A nanobody against a ChrR-like cupin domain

The starting design is a 113-residue nanobody set against strands and loops of a ChrR-like cupin domain-containing protein from Pseudomonadota. Structures and binding effects here are computed and may be mistaken. Numbering runs sequentially along each chain, without an antibody scheme.

Target: MVALTALLALPSSAGDGSAPEGFVEVPAHAVQWRPHPAVKGAEYAILLGRPDEAQPLVVRIKFPPRARVPPHTHLDARSYTVLAGQWQLGFGREFDTTRLITYEAGSFYRLPAGTPHFQMSGDAGAIIQIESMGPTGTRFFEQ

Starting nanobody: QVQLQESGGGLVQAGGSLRLSCAASGNISSSDDMGWYRQAPGKEREFVAAILGYGWKNYADSVKGRFTISRDNAKNTVYLQMNSLKPEDTAVYYCASGSKKYWGQGTQVTVSS

In silico complex, binder last:
């Protein structure tokens, strides 16, 4: 009888067909959009986690047409997925549209913590998803 | 592949209305972004309106309040209702999909004073 070696951890309730502990879902119609505090006309939604806690964080942001995010850094490393429209990224401490790289819907990139960068949404706007490990932080450069 | 076909352009008096249609065919999803761009003679192509994921609609400032974009998912068709037209709205109007990966052939809109 060697069954004991296979039973190190089981999710609670997973065997009865109900959702397991820790299961999180946000159907598209249930996304709760709130005004973005730093970018005029943008809205954000937190799908998972809290910005000030050391845990996984998942955020979506809707950007209006050609919205600018001035040069800044993040405390945390961030993974970006472009869900809709176009999203543009440039590196450095000075905003410069000639240095923007354009990412289409479906694109992915990961930005290391502390990287000076700036961003802009495309002509039609953009929707992005950002994933990171909190706590998060943003520091803008004086421009 | 995606094919886009515009229709509904024409000549209209200032203050009038037109409705453009863009029929999409091929491998397209109802969640794909679709939009309208226009190009006047001697000018660069410019953004007019788009409908993005979650049904989110965006407009250029120059047309906000006058133009309305809508989508019929059953027909894979996007419409641009253009009201209170001005001579400055004269242009070739292009439908675009897939973050501007696919373009239609364009339809002429001419607004006379």
């Amino acid at each position: 009888m060697v069954a004991l070696t296979a039973l190190l951890a089981l999710p609670s309730s997973a065997g009865d067909g109900s959702a397991p502990e820790g299961f999180v879902e946000v159907p598209a119609h249930a996304v709760q959009w709130r005004p973005h505090p730093a970018v005029k006309g943008a809205e954000y939604a937190i799908l998972l986690g809290r910005p000030d806690e050391a845990q996984p964080l998942v955020v979506r942001i809707k950007f209006p047409p050609r919205a600018r995010v001035p040069p800044h850094t993040h405390l945390d490393a961030r993974s970006y997925t472009v869900l809709a429209g176009q999203w543009q990224l440039g590196f450095g401490r000075e905003f410069d549209t000639t240095r923007l790289i354009t990412y289409e819907a479906g694109s992915f990139y990961r930005l290391p913590a502390g990287t000076p960068h700036f961003q802009m949404s495309g002509d039609a706007g953009a929707i992005i998803q950002i994933e990171s490990m909190g706590p998060t932080g943003t520091r803008f450069f004086e421009q | 592949q995606v094919q886009l076909q515009e229709s509904g352009g024409g000549l209209v008096q200032a203050g009038g209305s037109l409705r453009l249609s863009c029929a999409a065919s091929g491998n397209i999803s109802s969640s794909d972004d679709m939009g309208w761009y226009r190009q006047a003679p001697g000018k660069e192509r410019e953004f007019v309106a788009a409908i993005l994921g979650y049904g989110w609609k965006n407009y250029a400032d120059s047309v906000k309040g006058r133009f309305t974009i809508s989508r019929d998912n059953a027909k894979n068709t996007v419409y641009l209702q253009m009201n209170s037209l001005k001579p400055e709205d004269t242009a070739v109007y292009y439908c675009a999909s897939g973050s501007k990966k696919y373009w239609g052939q364009g339809t002429q809109v001419t607004v006379s004073s």

In CDR2, Leu52 rests on target Ala124 and Gly125, Tyr54 and Trp56 flank target Ile127, and Asn58 hydrogen-bonds to the target's Ala124 backbone. Nanobody Asp33 (CDR1) and Ser99 (CDR3) bond to the target's Gly85 backbone, while Lys100 forms a salt bridge with target Asp123. This design is the first lead, and every mutation is in the nanobody.

What happens with L52I, G53P, N58D and S99T together?

Result: a large predicted loss, with no reliable pose. Proline restricts the CDR2 backbone, and Asp58 lacks the amide that bonds to target Ala124. Either might hurt, but this variant cannot separate the mutations.

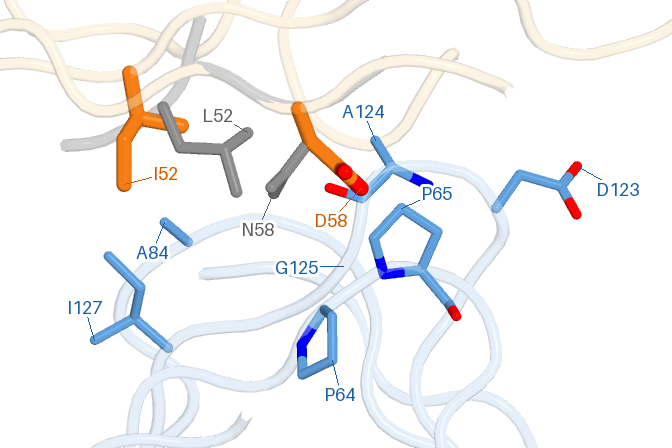
L52I and N58D laid onto the earlier pose near target Pro65 and Ala124, with old side chains gray, new ones orange and target residues blue. Dashes in these pictures mark polar contacts in a single prediction; some don't hold up in repeat predictions, and the text doesn't count them.

How does L52I fare with Y54G?

Result: this variant is a better predicted binder and becomes the current lead. Ile52 adds target Ala84 and Ala126 to leucine's contacts. Gly54 gives up tyrosine's packing on target Ala28, Trp33 and Ile127 and its bond to Arg60, and nanobody Ser99 loses its bond to target Gly85. Closer packing at 52 or a freer loop may compensate.

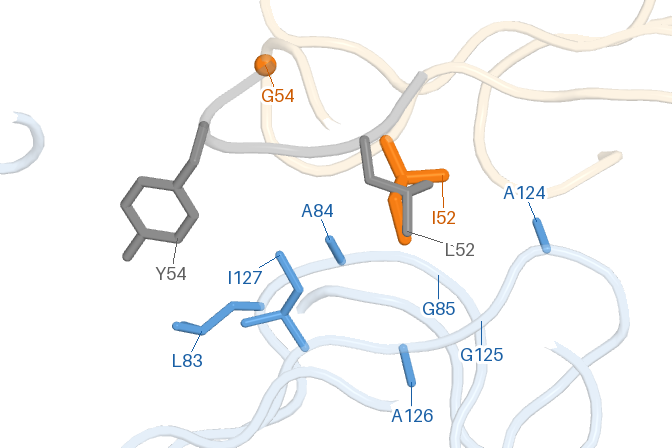
L52I and Y54G near target Ala84, Ala124 and Ile127.

What do A50P and N58L do in CDR2?

Result: the variant is a far poorer predicted binder and finds no dependable placement. Ala50 only grazes target Ala124, so proline may disturb the nanobody's own fold. Leucine's side chain cannot hydrogen-bond as Asn58 can.

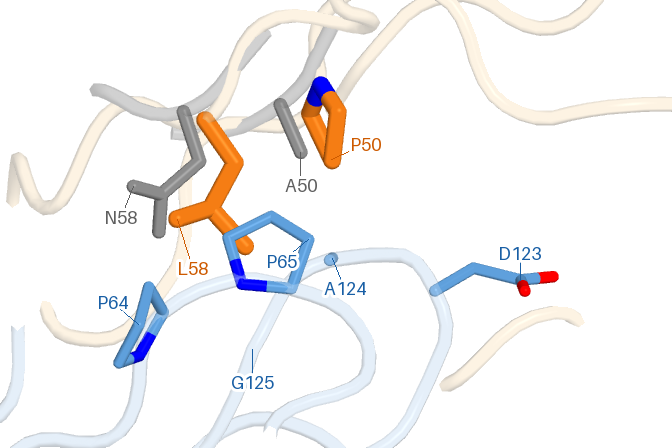
N58L and A50P laid onto the earlier pose beside target Pro65 and Ala124.

What about G53F, N58Q, S99H and K100R?

Result: a large predicted loss, leaving the pose uncertain. Each side chain grows, so crowding is plausible, although Gln58 keeps an amide and Arg100 keeps the charge that pairs with target Asp123.

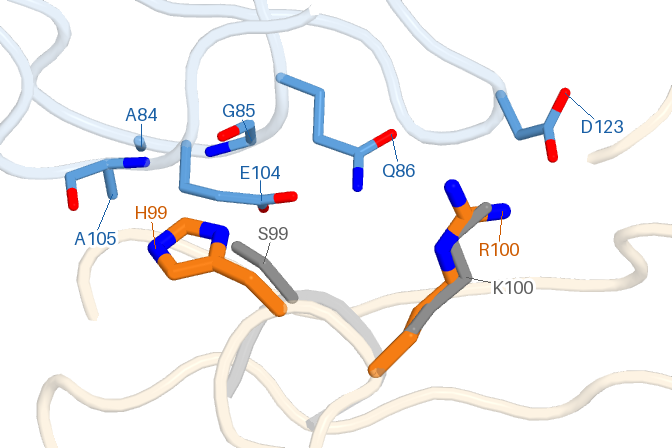
S99H and K100R laid onto the earlier pose near target Gln86 and Asp123.

Where do I52L, G53L, W56F and S99N take the design?

Result: to a predicted gain and a new lead. Leu52 lies against target Ala84 and Ile127, and Leu53 reaches target Leu83. The smaller Phe56 keeps target Lys62 and Ile127, while Asn99 meets target Glu104. Nanobody Asn58 also gains a bond to the target's Phe63 backbone. Better coverage of this nonpolar patch may explain the gain, which belongs to the whole set.

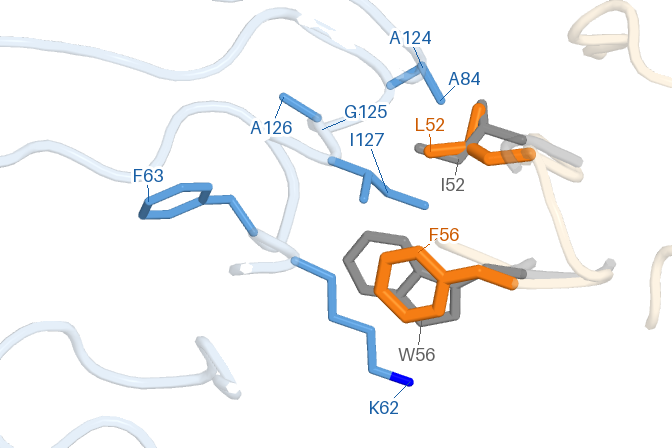
I52L and W56F near target Lys62, Ala84 and Ile127.

How do F56P and N99G compare with that lead?

Result: they make a much poorer predicted binder. Pro56 still touches target Lys62 and Ile127, but offers less surface than phenylalanine and constrains the backbone. Gly99 only brushes target Glu104, where asparagine packs. Both may loosen the fit.

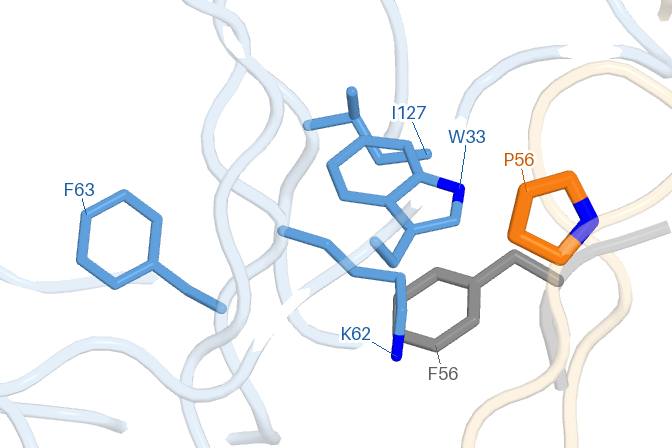
F56P near target Lys62 and Ile127.

What follows from L52I with F56Y?

Result: a large predicted loss without a convincing pose. Ile52 served in an earlier lead, so suspicion falls on tyrosine's hydroxyl near target Lys62 and Ile127. Isoleucine could also fit differently beside its new neighbors.

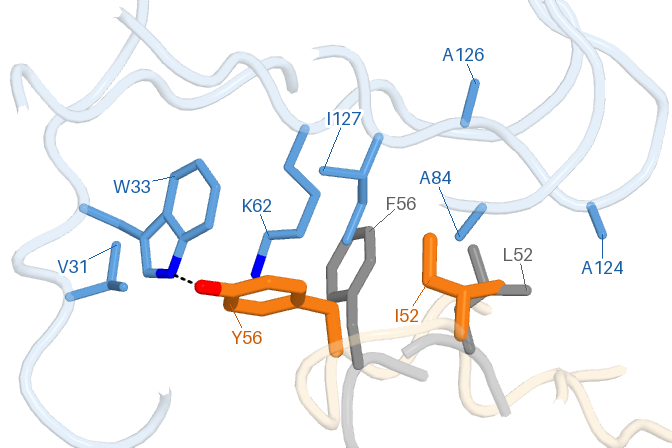
F56Y and L52I near target Lys62, Ala84 and Ile127.

What is the effect of D33Q and F56W?

Result: the variant is a far poorer predicted binder, with no settled placement. Trp56 appeared in earlier leads, which points tentatively to position 33. The longer, neutral glutamine may not reproduce aspartate's bond to the target's Gly85 backbone.

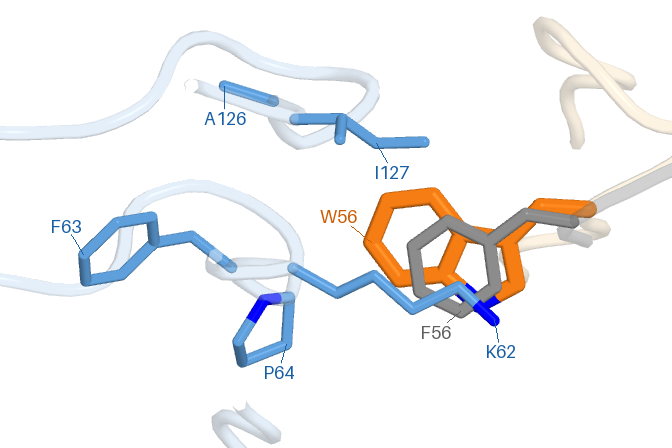
F56W near target Lys62, Pro64 and Ile127.

And L53G, F56L, N99S and K100G?

Result: the predicted loss is large and the pose unreliable. Gly53 and Ser99 both occurred in earlier leads, so losing the ring at 56 or the salt bridge to target Asp123 seems the likelier cause.

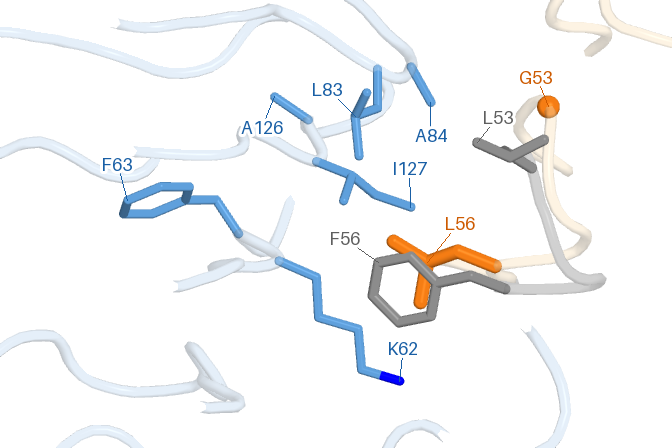
F56L and L53G near target Lys62, Leu83 and Ile127.

How does G55D work out with N99S?

Result: a predicted gain, and this variant takes the lead. Ser99 sits against target Gln86, where asparagine favored Glu104. Asp55, like the glycine before it, has no lasting target contact. Nanobody Leu52 trades target Ile127 for Ala124, Leu53 eases off target Leu83, and Asn58 loses its bond to target Phe63. These contacts do not explain the gain.

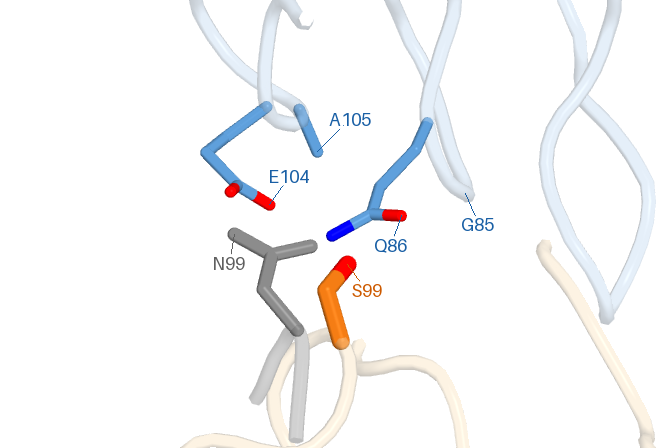
N99S near target Gln86 and Glu104.

What do L52I and F56Y do on this background?

Result: again they give a much poorer predicted binder with no trustworthy pose. The lead's Phe56 lies on target Lys62, Phe63 and Ile127, where a hydroxyl might be awkward, but the two mutations remain unseparated.

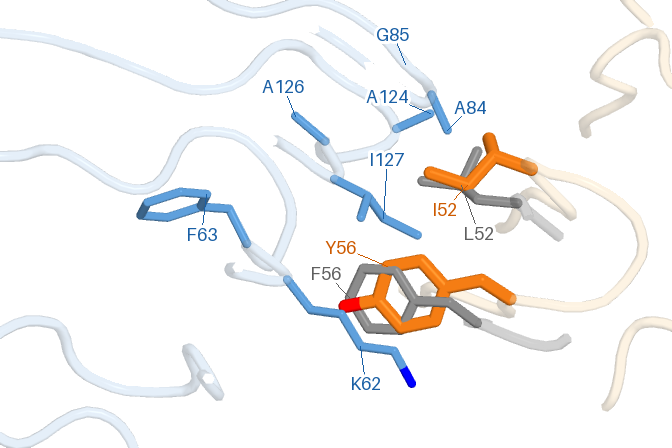
L52I and F56Y near target Phe63, Ala124 and Ile127.

How about F56M with N58E?

Result: a large predicted loss, and no clear placement. Methionine swaps a flat ring for a flexible chain, while glutamate brings length and charge to the spot where Asn58 fits against target Pro65 and Ala124.

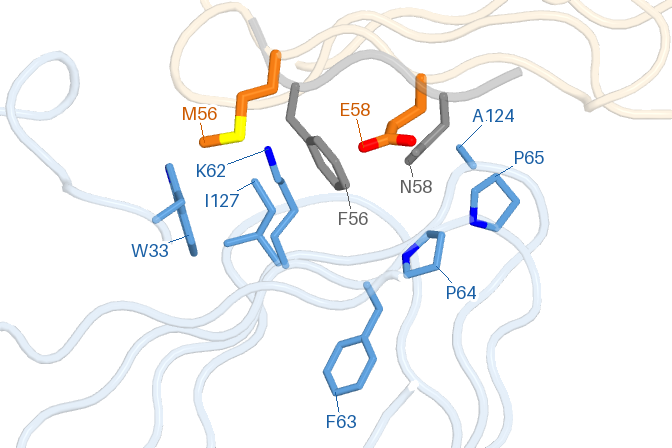
F56M and N58E near target Lys62, Pro65 and Ala124.

What comes of L52F and L53F?

Result: this variant is a poorer predicted binder. Phe52 spreads beyond target Ala124 onto Ala84, Gly85 and Ile127, and Phe53 firms up leucine's light contacts around target Leu83. However, nanobody Asp33 loses its bond to target Gly85, and Ala50 leaves target Ala124. The rings may displace their neighbors.

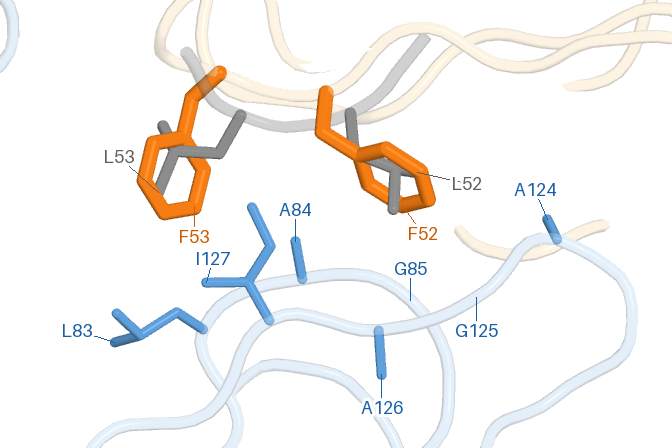
L52F and L53F near target Leu83, Ala84 and Ala124.

What changes with L53Y and N58S?

Result: the predicted loss is large. Yet Tyr53 packs against target Leu83 and Ile127, and Ser58 keeps asparagine's contact with target Pro65 and bond to Ala124. The contacts leave this outcome unexplained.

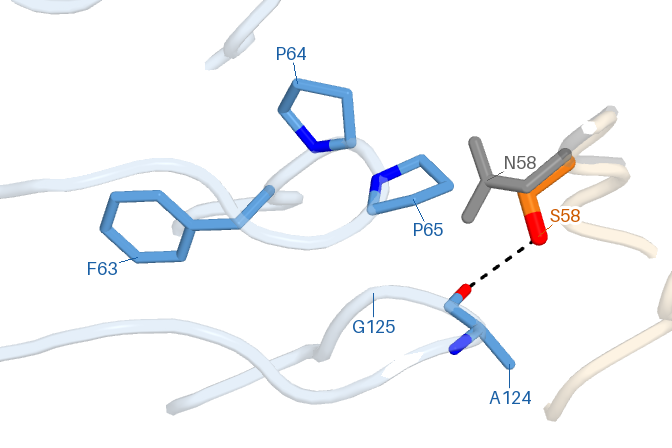
N58S near target Pro65 and Ala124.

How does L52N fare with L53I?

Result: a far poorer predicted binder, lacking a reliable pose. Asparagine puts a polar group where leucine covers target Ala124, and isoleucine's branching may alter the loop near target Leu83.

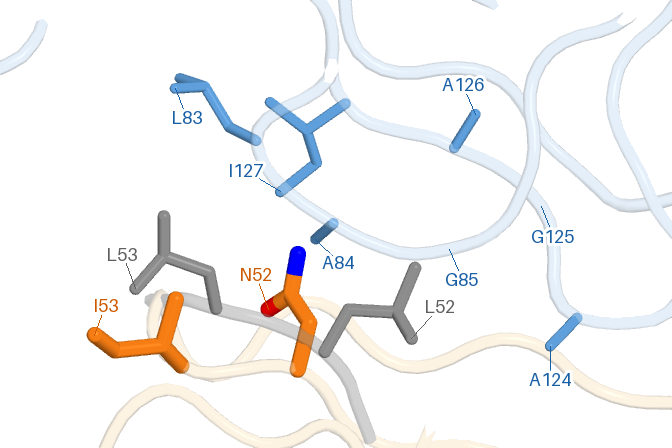
L52N and L53I laid onto the earlier pose near target Leu83 and Ala124.

The best design overall is the lead made with G55D and N99S. Its net mutations from the start are G53L, Y54G, G55D and W56F. It is a far better predicted binder than the start, with a moderately confident interface.

Final nanobody: QVQLQESGGGLVQAGGSLRLSCAASGNISSSDDMGWYRQAPGKEREFVAAILLGDFKNYADSVKGRFTISRDNAKNTVYLQMNSLKPEDTAVYYCASGSKKYWGQGTQVTVSS

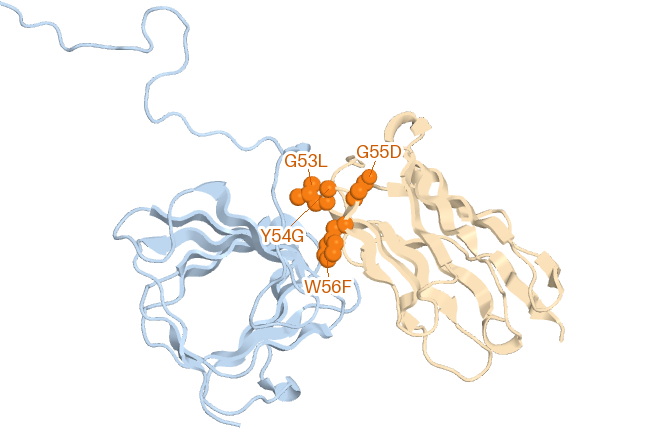
The final complex, with the target pale blue, the nanobody pale orange and side chains that differ from the start as orange spheres.

The predictions favor moderate nonpolar bulk on this target: nanobody Phe56 against target Lys62, Phe63 and Ile127, and nanobody Phe47, Ala50 and an aliphatic residue at 52 around target Ala124. They also favor keeping the polar anchors, namely nanobody Asp33 to the target's Gly85 backbone, Asn58 to its Ala124 backbone and Lys100 to its Asp123. A small polar side chain at nanobody position 99 suits target Gln86, and position 54 need not touch the target.

They disfavor prolines in CDR2, aromatic rings at nanobody positions 52 and 53, tyrosine or nonaromatic residues at 56, and replacing the anchors. Every variant combines mutations, so each of these single-position preferences is an inference.